Substitutions in a minibinder against a Phascolarctobacterium helix-turn-helix protein

The target was a helix-turn-helix domain-containing protein from Phascolarctobacterium, with this sequence: MMPIEDIKRNFSETLKAIMQKHGKTQGDLVKDLNFRQATVSDWLNGKKYPRMDKIEKLANYFDISINELLLQSVTVPVPASSSLSLTQQEETHIKKYRQLDADGKEEIDDIIDVKLAKLQRKAEEDVESLG

Its site combined hydrophobic patches with a positively charged loop, and the 78-residue minibinder facing it started as: GPAEDAEYARIARELFVEARREYEENKNNPLLRDPAYYLYFYAEAADKGAFGEDDPAEDVRQVRELLEKFRRLRRALQ

Folding the sequences together gives this model.
């Protein structure tokens, strides 16, 4: 479990990277999403973390998944897993992933998101059939 | 007011303890680990005031909603 200070810093780094990729500035977020400038500044400086409604607005604005905002931060998504026990197979997969170009990485990321979404949808369907 | 804020702070702490327990009990289940991790992290953010929105009642409401959703998911997968 990451400390809350590390989580705020990771979100700051993730938001900066996504803004750079999409050519958006802090001013664009304030204007286009009706956020307060102080709020956006606090996110970018790692001082605060957004509520889910803000995360949803950002994800929709950038046309990305919520998980890209929550977990996309560093070269290895180690904190979300029990990274202290990476298997040799997992290390090999990470090395292969790092050799991909940007388009290849994006395609792999999309496939992973689709698979996870299918698992979540199956769990939700099982809840509805029980209830 | 300050008295109402203090009461919501107590509730946020209690929800954080509940969320931590859900994570610890389910972190080894690959279908529940990521949802439980998100619940725990979000409850901690509310407890620590990391959202900075000066609306602790809304923080509590959101954490309760997320905890209830997680418990429904857990029951469905058992």
């Amino acid at each position: 479990m990451m400390p809350i200070e590390d989580i705020k810093r990771n979100f700051s780094e993730t938001l900066k990277a996504i803004m750079q990729k999409h050519g958006k500035t802090q001013g664009d977020l304030v204007k286009d999403l009706n956020f307060r400038q102080a709020t956006v500044s606090d996110w970018l400086n790692g001082k605060k973390y957004p509520r889910m409604d803000k995360i949803e607005k950002l994800a929709n604005y950038f046309d990305i998944s919520i998980n890209e905002l929550l977990l996309q931060s560093v070269t290895v998504p180690v904190p979300a897993s029990s990274s202290l026990s990476l298997t040799q197979q997992e290390e090999t997969h990470i090395k292969k992933y790092r050799q991909l170009d940007a388009d290849g990485k994006e395609e792999i990321d999309d496939i992973i998101d689709v698979k996870l979404a299918k698992l979540q949808r199956k769990a939700e369907e099982d809840v509805e059939s029980l209830g | 007011g300050p008295a109402e804020d203090a009461e919501y702070a107590r509730i946020a702490r209690e929800l954080f303890v509940e969320a931590r327990r859900e994570y610890e009990e389910n972190k080894n289940n690959p279908l529940l680990r990521d949802p439980a991790y998100y619940l725990y992290f979000y409850a901690e953010a509310a407890d620590k005031g990391a959202f900075g929105e000066d609306d602790p009642a809304e923080d509590v409401r959101q954490v309760r909603e997320l905890l209830e959703k997680f418990r429904r998911l857990r029951r469905a997968l058992q």

Binder helix 2 lay against target M1, I4, I7, M52 and L70, while the following loop and the start of helix 3 met the target stretch from K48 to K54. Every structure and outcome here was computed, and nothing was measured. Each design was compared with the parent sequence, meaning the best one up to that point.

The first design combined F to V at position 41 with D to R at position 59. Binder F41 had rested on target I4, I7 and Y49, and D59 had formed a salt bridge with target R51. The result was a predicted loss. No reliable pose emerged, but valine may have underfilled the patch, and arginine may have repelled R51.

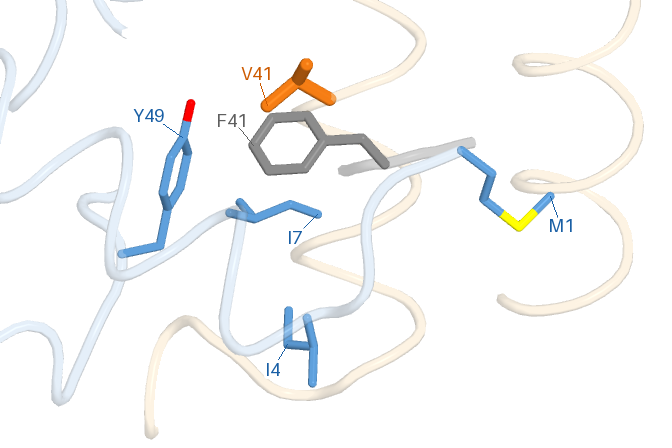
F to V at position 41, with the old side chain gray, the new one orange, and target M1, I4, I7 and Y49 blue. Throughout, dashed lines are the polar contacts of just the one model drawn; the text goes by what most predictions agree on, which may be fewer bonds.

Next came E to Q at position 44, which had grazed target M1, M2 and I4, and D to G at position 59, the partner of target R51. This pair was computed to be unfavorable. The binder could not be placed confidently, so the missing salt bridge was only a plausible cause.

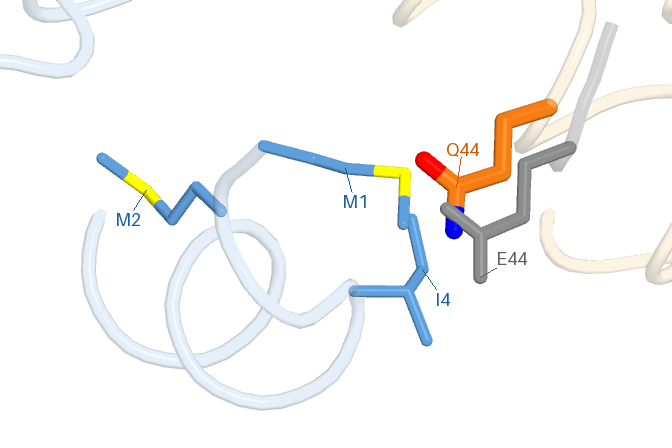
E to Q at position 44, near target M1, M2 and I4.

F to M at position 41 was paired with Y to R at position 42. Binder F41 had covered target I4, I7 and Y49, while Y42 had touched target M52 and hydrogen-bonded to its backbone. The design was predicted to impair binding severely. Its pose was uncertain, though a positive charge near target R51 could have contributed.

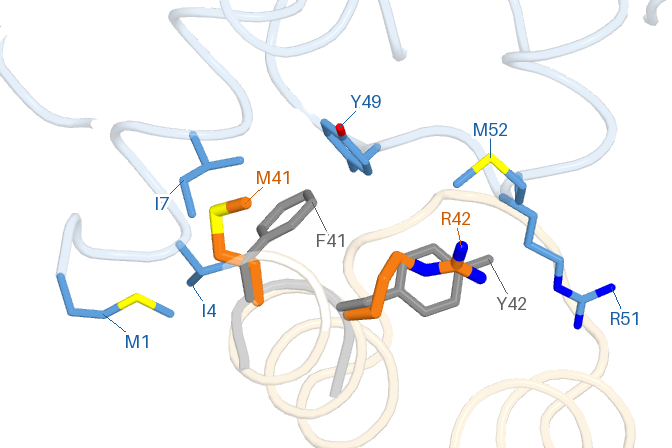
F to M at position 41 and Y to R at position 42, overlaid on the earlier pose, with target I4, I7, Y49, R51 and M52.

Another design made Y to I at position 38, which had leaned on target M52 and L70, and F to L at position 41, over target I4, I7 and Y49. A large predicted gain followed, and this became the parent sequence. In a shifted pose, I38 met target L70 and L71, L41 met target M1, I7 and Y49, and binder D34 and Y37 also reached L71. Smaller aliphatic side chains may have seated the helix better, though neither substitution was tested alone.

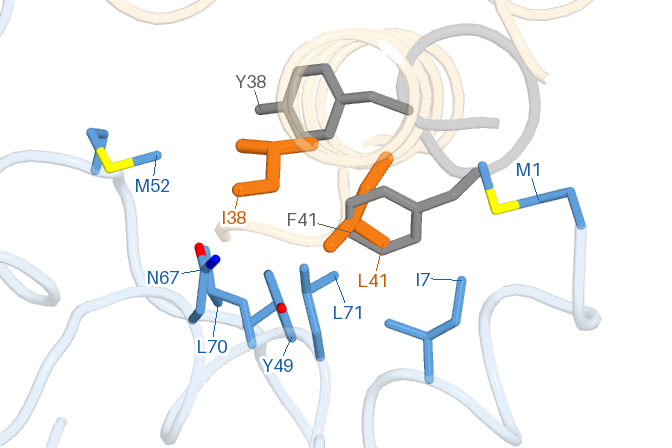
Y to I at position 38 and F to L at position 41, among target M1, I7, Y49, M52, L70 and L71.

E to L at position 44 replaced a residue that had only skimmed target M1, M2, I4 and I7. It was predicted to be helpful and was kept. L44 settled on target I4 and binder A45 reached target Y49, although some neighboring contacts fell away as the pose moved. Leucine probably suited this nonpolar surface better than a carboxylate.

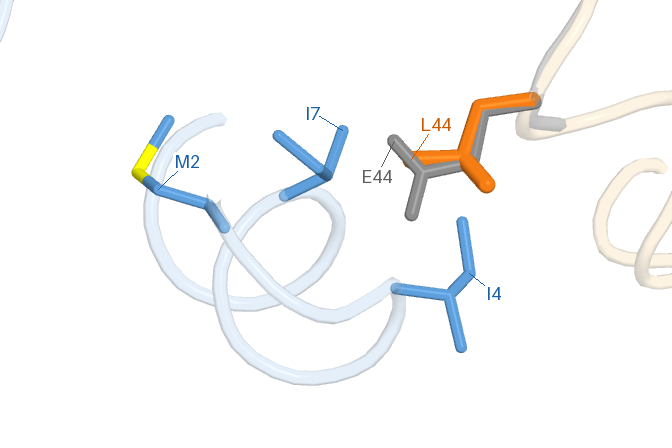
E to L at position 44 near target M2, I4 and I7, with the old binder overlaid on the new pose.

D to T at position 34 changed a residue that had hydrogen-bonded to target N67 and touched L71. It was computed to be strongly unfavorable. Threonine merely brushed target L71 and V76, and contacts gained elsewhere did not compensate. The aspartate's hydrogen bond may have helped position this end of helix 2.

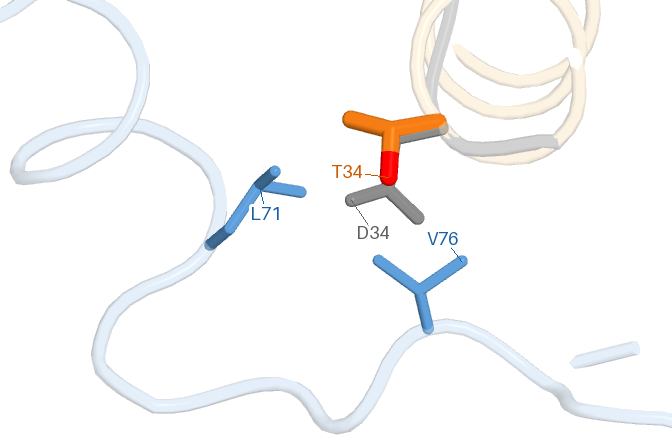
D to T at position 34 near target L71 and V76, with the old binder overlaid on the new pose.

R to F at position 33, previously without a stable contact, came with E to D at position 58, which had lain against target R51. Together they gave a predicted loss. F33 reached target V76 and D58 added a salt bridge with R51, so the contacts did not explain the result.

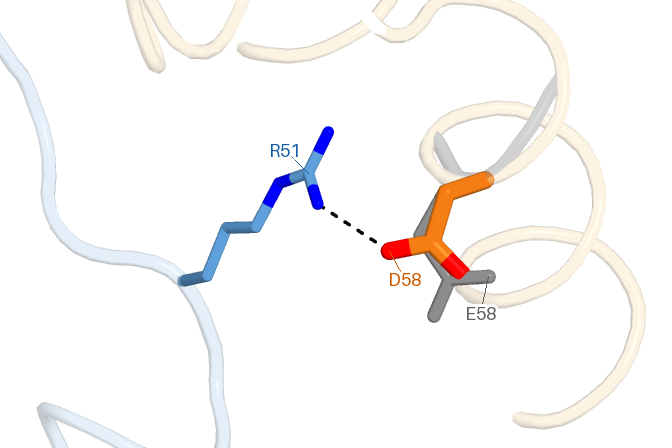
E to D at position 58 beside target R51, with the old binder overlaid on the new pose.

The next design made E to D at position 53 and Q to H at position 62. Binder E53 had rested on target R51, and Q62 had grazed R51 and M52. The pair was predicted to be harmful. The new aspartate formed a salt bridge with R51 and the histidine met M52, but binder D55 and E58 lost their hold on R51. That rearrangement may have cost more than it supplied.

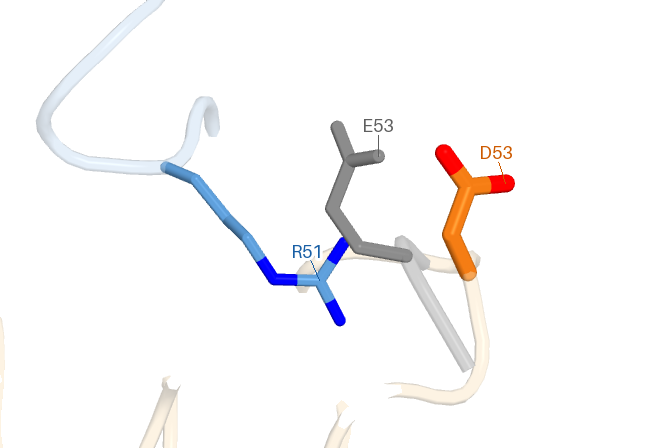
E to D at position 53 beside target R51, with the old binder overlaid on the new pose.

F to V at position 51 replaced a loop residue spanning target Y49, P50 and R51. This was predicted to impair binding. Valine kept Y49 and R51 but missed P50, and binder L44 came away from target I4. The broad ring probably covered this stretch better.

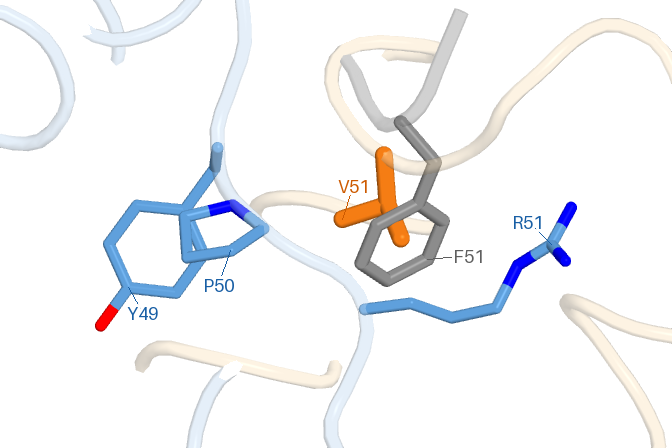
F to V at position 51, against target Y49, P50 and R51.

D to A at position 59 changed only the residue salt-bridged to target R51. The predicted loss was large. Alanine hardly reached R51, and binder E53 and E58 also lost contact with it, suggesting that D59 held the arginine in place for its other partners.

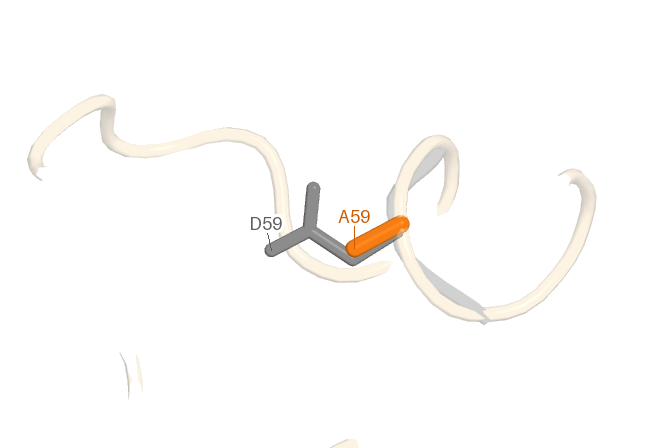
D to A at position 59, with the old binder overlaid on the new pose and no target residue close enough to draw.

D to G at position 34 accompanied A to S at position 50. Binder D34 had engaged target N67 and L71, while A50 had touched target I4 and K8 and shared a backbone hydrogen bond with Y49. The combination was computed to be unfavorable. Glycine lost the N67 bond, and serine kept I4 and Y49 but not K8. Removing the aspartate may again have mattered, though the serine's share was unknown.

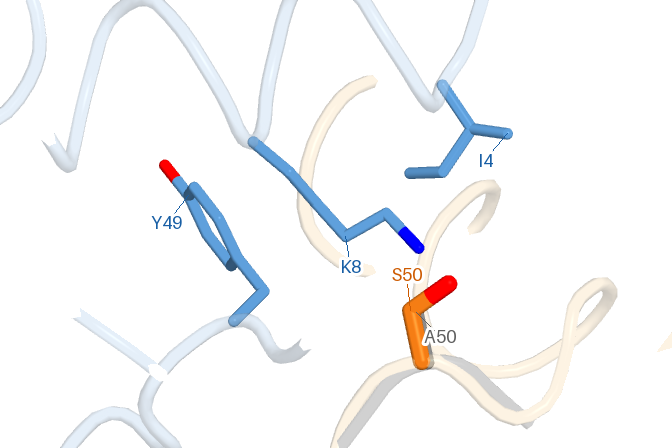
A to S at position 50 near target I4, K8 and Y49, with the old binder overlaid on the new pose.

Q to W at position 62 enlarged a residue in glancing contact with target R51 and M52. It produced a predicted loss. Tryptophan pressed against both, so the contacts offered no clear cause, although accommodating its bulk may have moved the binder unfavorably.

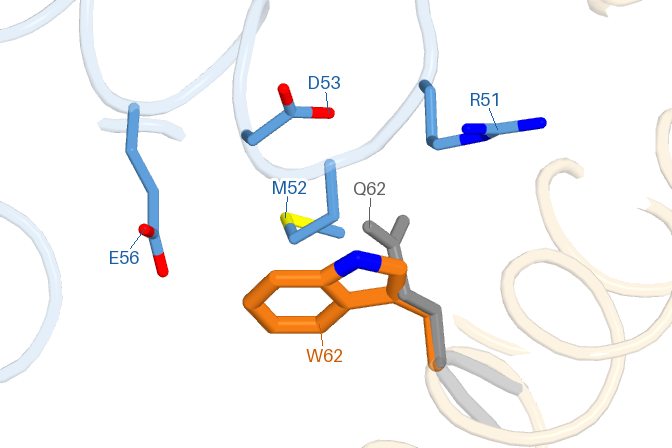
Q to W at position 62 near target R51, M52, D53 and E56, with the old binder overlaid on the new pose.

Y to R at position 40, which had sat on target M1, was combined with D to T at position 59, the partner of target R51. The design was predicted to be very harmful. R40 still touched M1, but T59 scarcely reached R51. Given the alanine result, the broken salt bridge was the likelier cause.

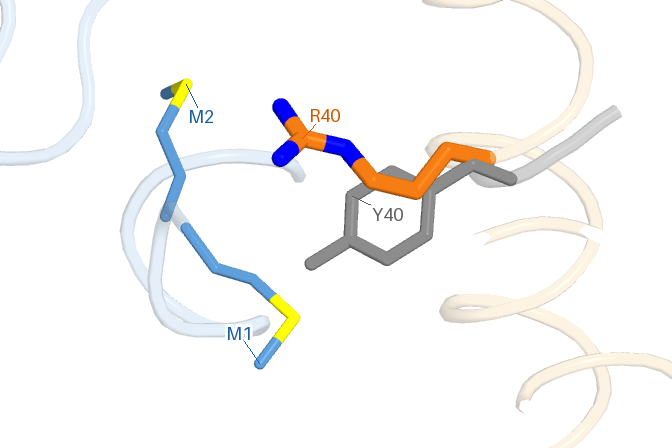
Y to R at position 40, beside target M1 and M2.

G to S at position 1 came with Y to Q at position 42. Binder G1 had no lasting contact, whereas Y42 had touched target R51 and M52 and hydrogen-bonded to the M52 backbone. The pair was predicted to improve binding, and both entered the parent sequence. Q42 kept those contacts and added a bond to the target P50 backbone, while binder I38 reached M52 and E53 formed a salt bridge with R51. Since S1 stayed free, the glutamine amide, which can both donate and accept hydrogen bonds, was a plausible but unisolated cause.

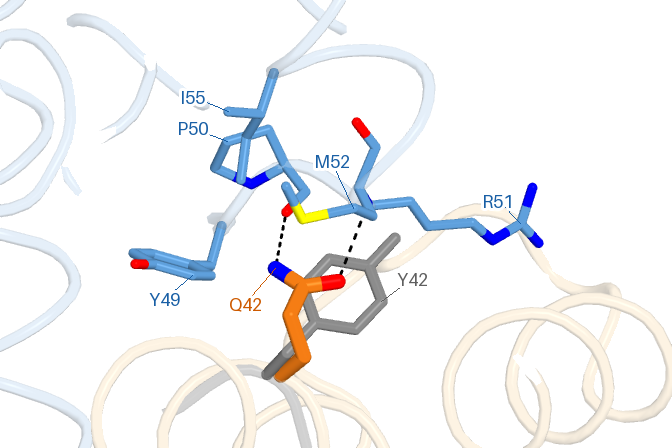
Y to Q at position 42 near target P50, R51 and M52, with the old binder overlaid on the new pose.

G to D at position 52, whose backbone had bonded to target K48, was paired with A to I at position 76, which had brushed target A117. The design was predicted to be about neutral and was not kept. D52 engaged target T39, W43, K48, Y49, R51 and K54, while I76 made no stable contact. Binder E53 lost its salt bridge to R51 and D55 its hydrogen bond, perhaps cancelling the additions.

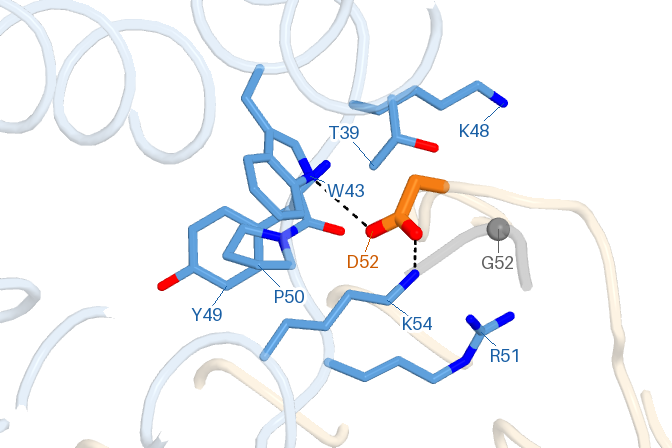
G to D at position 52, among target T39, W43, K48, Y49, R51 and K54.

E to W at position 58 came with L to R at position 73. Binder E58 had touched target R51 near the like-charged target D53, and L73 had no regular partner. This was computed to be unfavorable. W58 stayed on R51 and R73 paired with target D110, but binder E53 lost its salt bridges and D55 its bond to R51. Disturbing the loop probably outweighed any relief of repulsion.

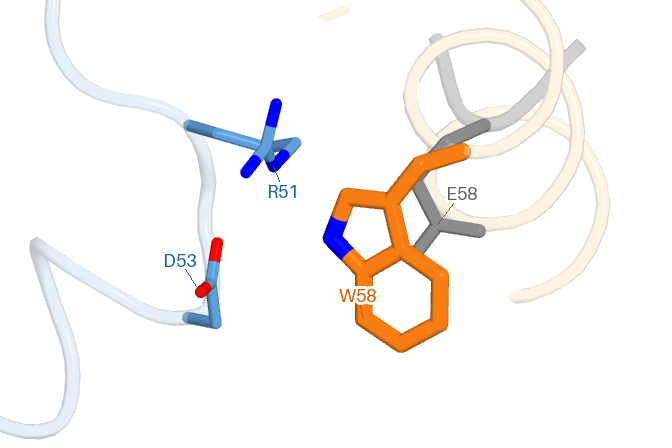
E to W at position 58, beside target R51 and D53.

L to E at position 31 and K to R at position 69 changed residues that had grazed target D113 and E56, respectively. Predicted binding was essentially unchanged, and the parent sequence stayed. E31 formed a salt bridge with target K115, and R69 with target E56, E106 and D110. Such peripheral charge pairs may barely repay the cost of shedding water.

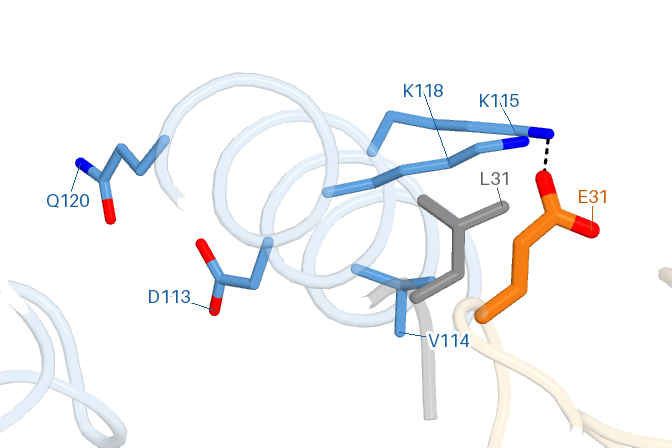
L to E at position 31, near target D113, V114 and K115.

A to E at position 3 altered a helix 1 residue with no persistent target contact. It was predicted to be harmless but offered no gain and was not kept. The glutamate also found no partner, which probably explained the result.

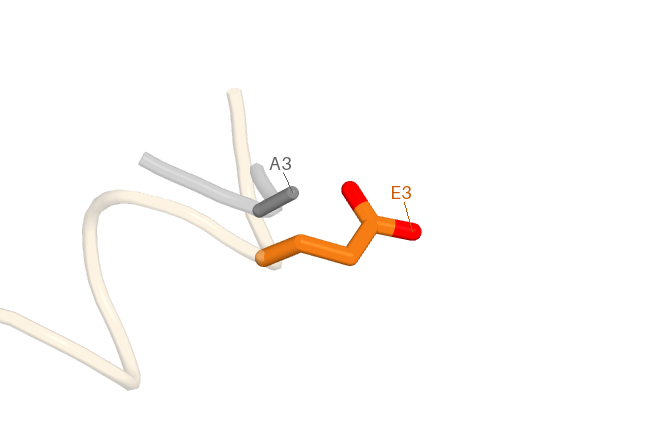
A to E at position 3, with no target residue close enough to draw.

The best design overall carried S1, I38, L41, Q42 and L44, with a confidently modelled interface and a large predicted gain over the start: SPAEDAEYARIARELFVEARREYEENKNNPLLRDPAYILYLQALAADKGAFGEDDPAEDVRQVRELLEKFRRLRRALQ

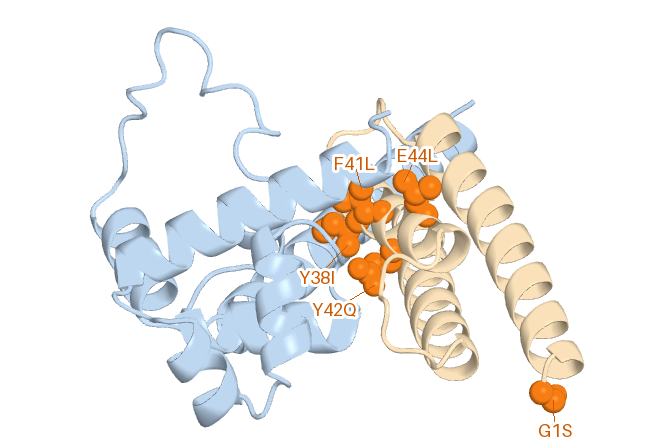
The final complex, with the target pale blue, the binder pale orange, and side chains that differ from the start as orange spheres.

The predictions favored aliphatic side chains along binder helix 2: isoleucine at 38 against target M52, L70 and L71, leucine at 41 against I7 and Y49, and leucine at 44 against I4. At the target loop, they favored glutamine at binder position 42 for backbone hydrogen bonds, a broad ring at 51 and, most clearly, aspartate at 59 opposite target R51, with binder E53, D55 and E58 around it. Aspartate was also preferred at binder position 34.

The predictions argued against replacing binder D34 or D59, shrinking F51, or placing tryptophan at 62. Designs that added peripheral salt bridges, or gained contacts at the expense of those around target R51, brought no predicted benefit.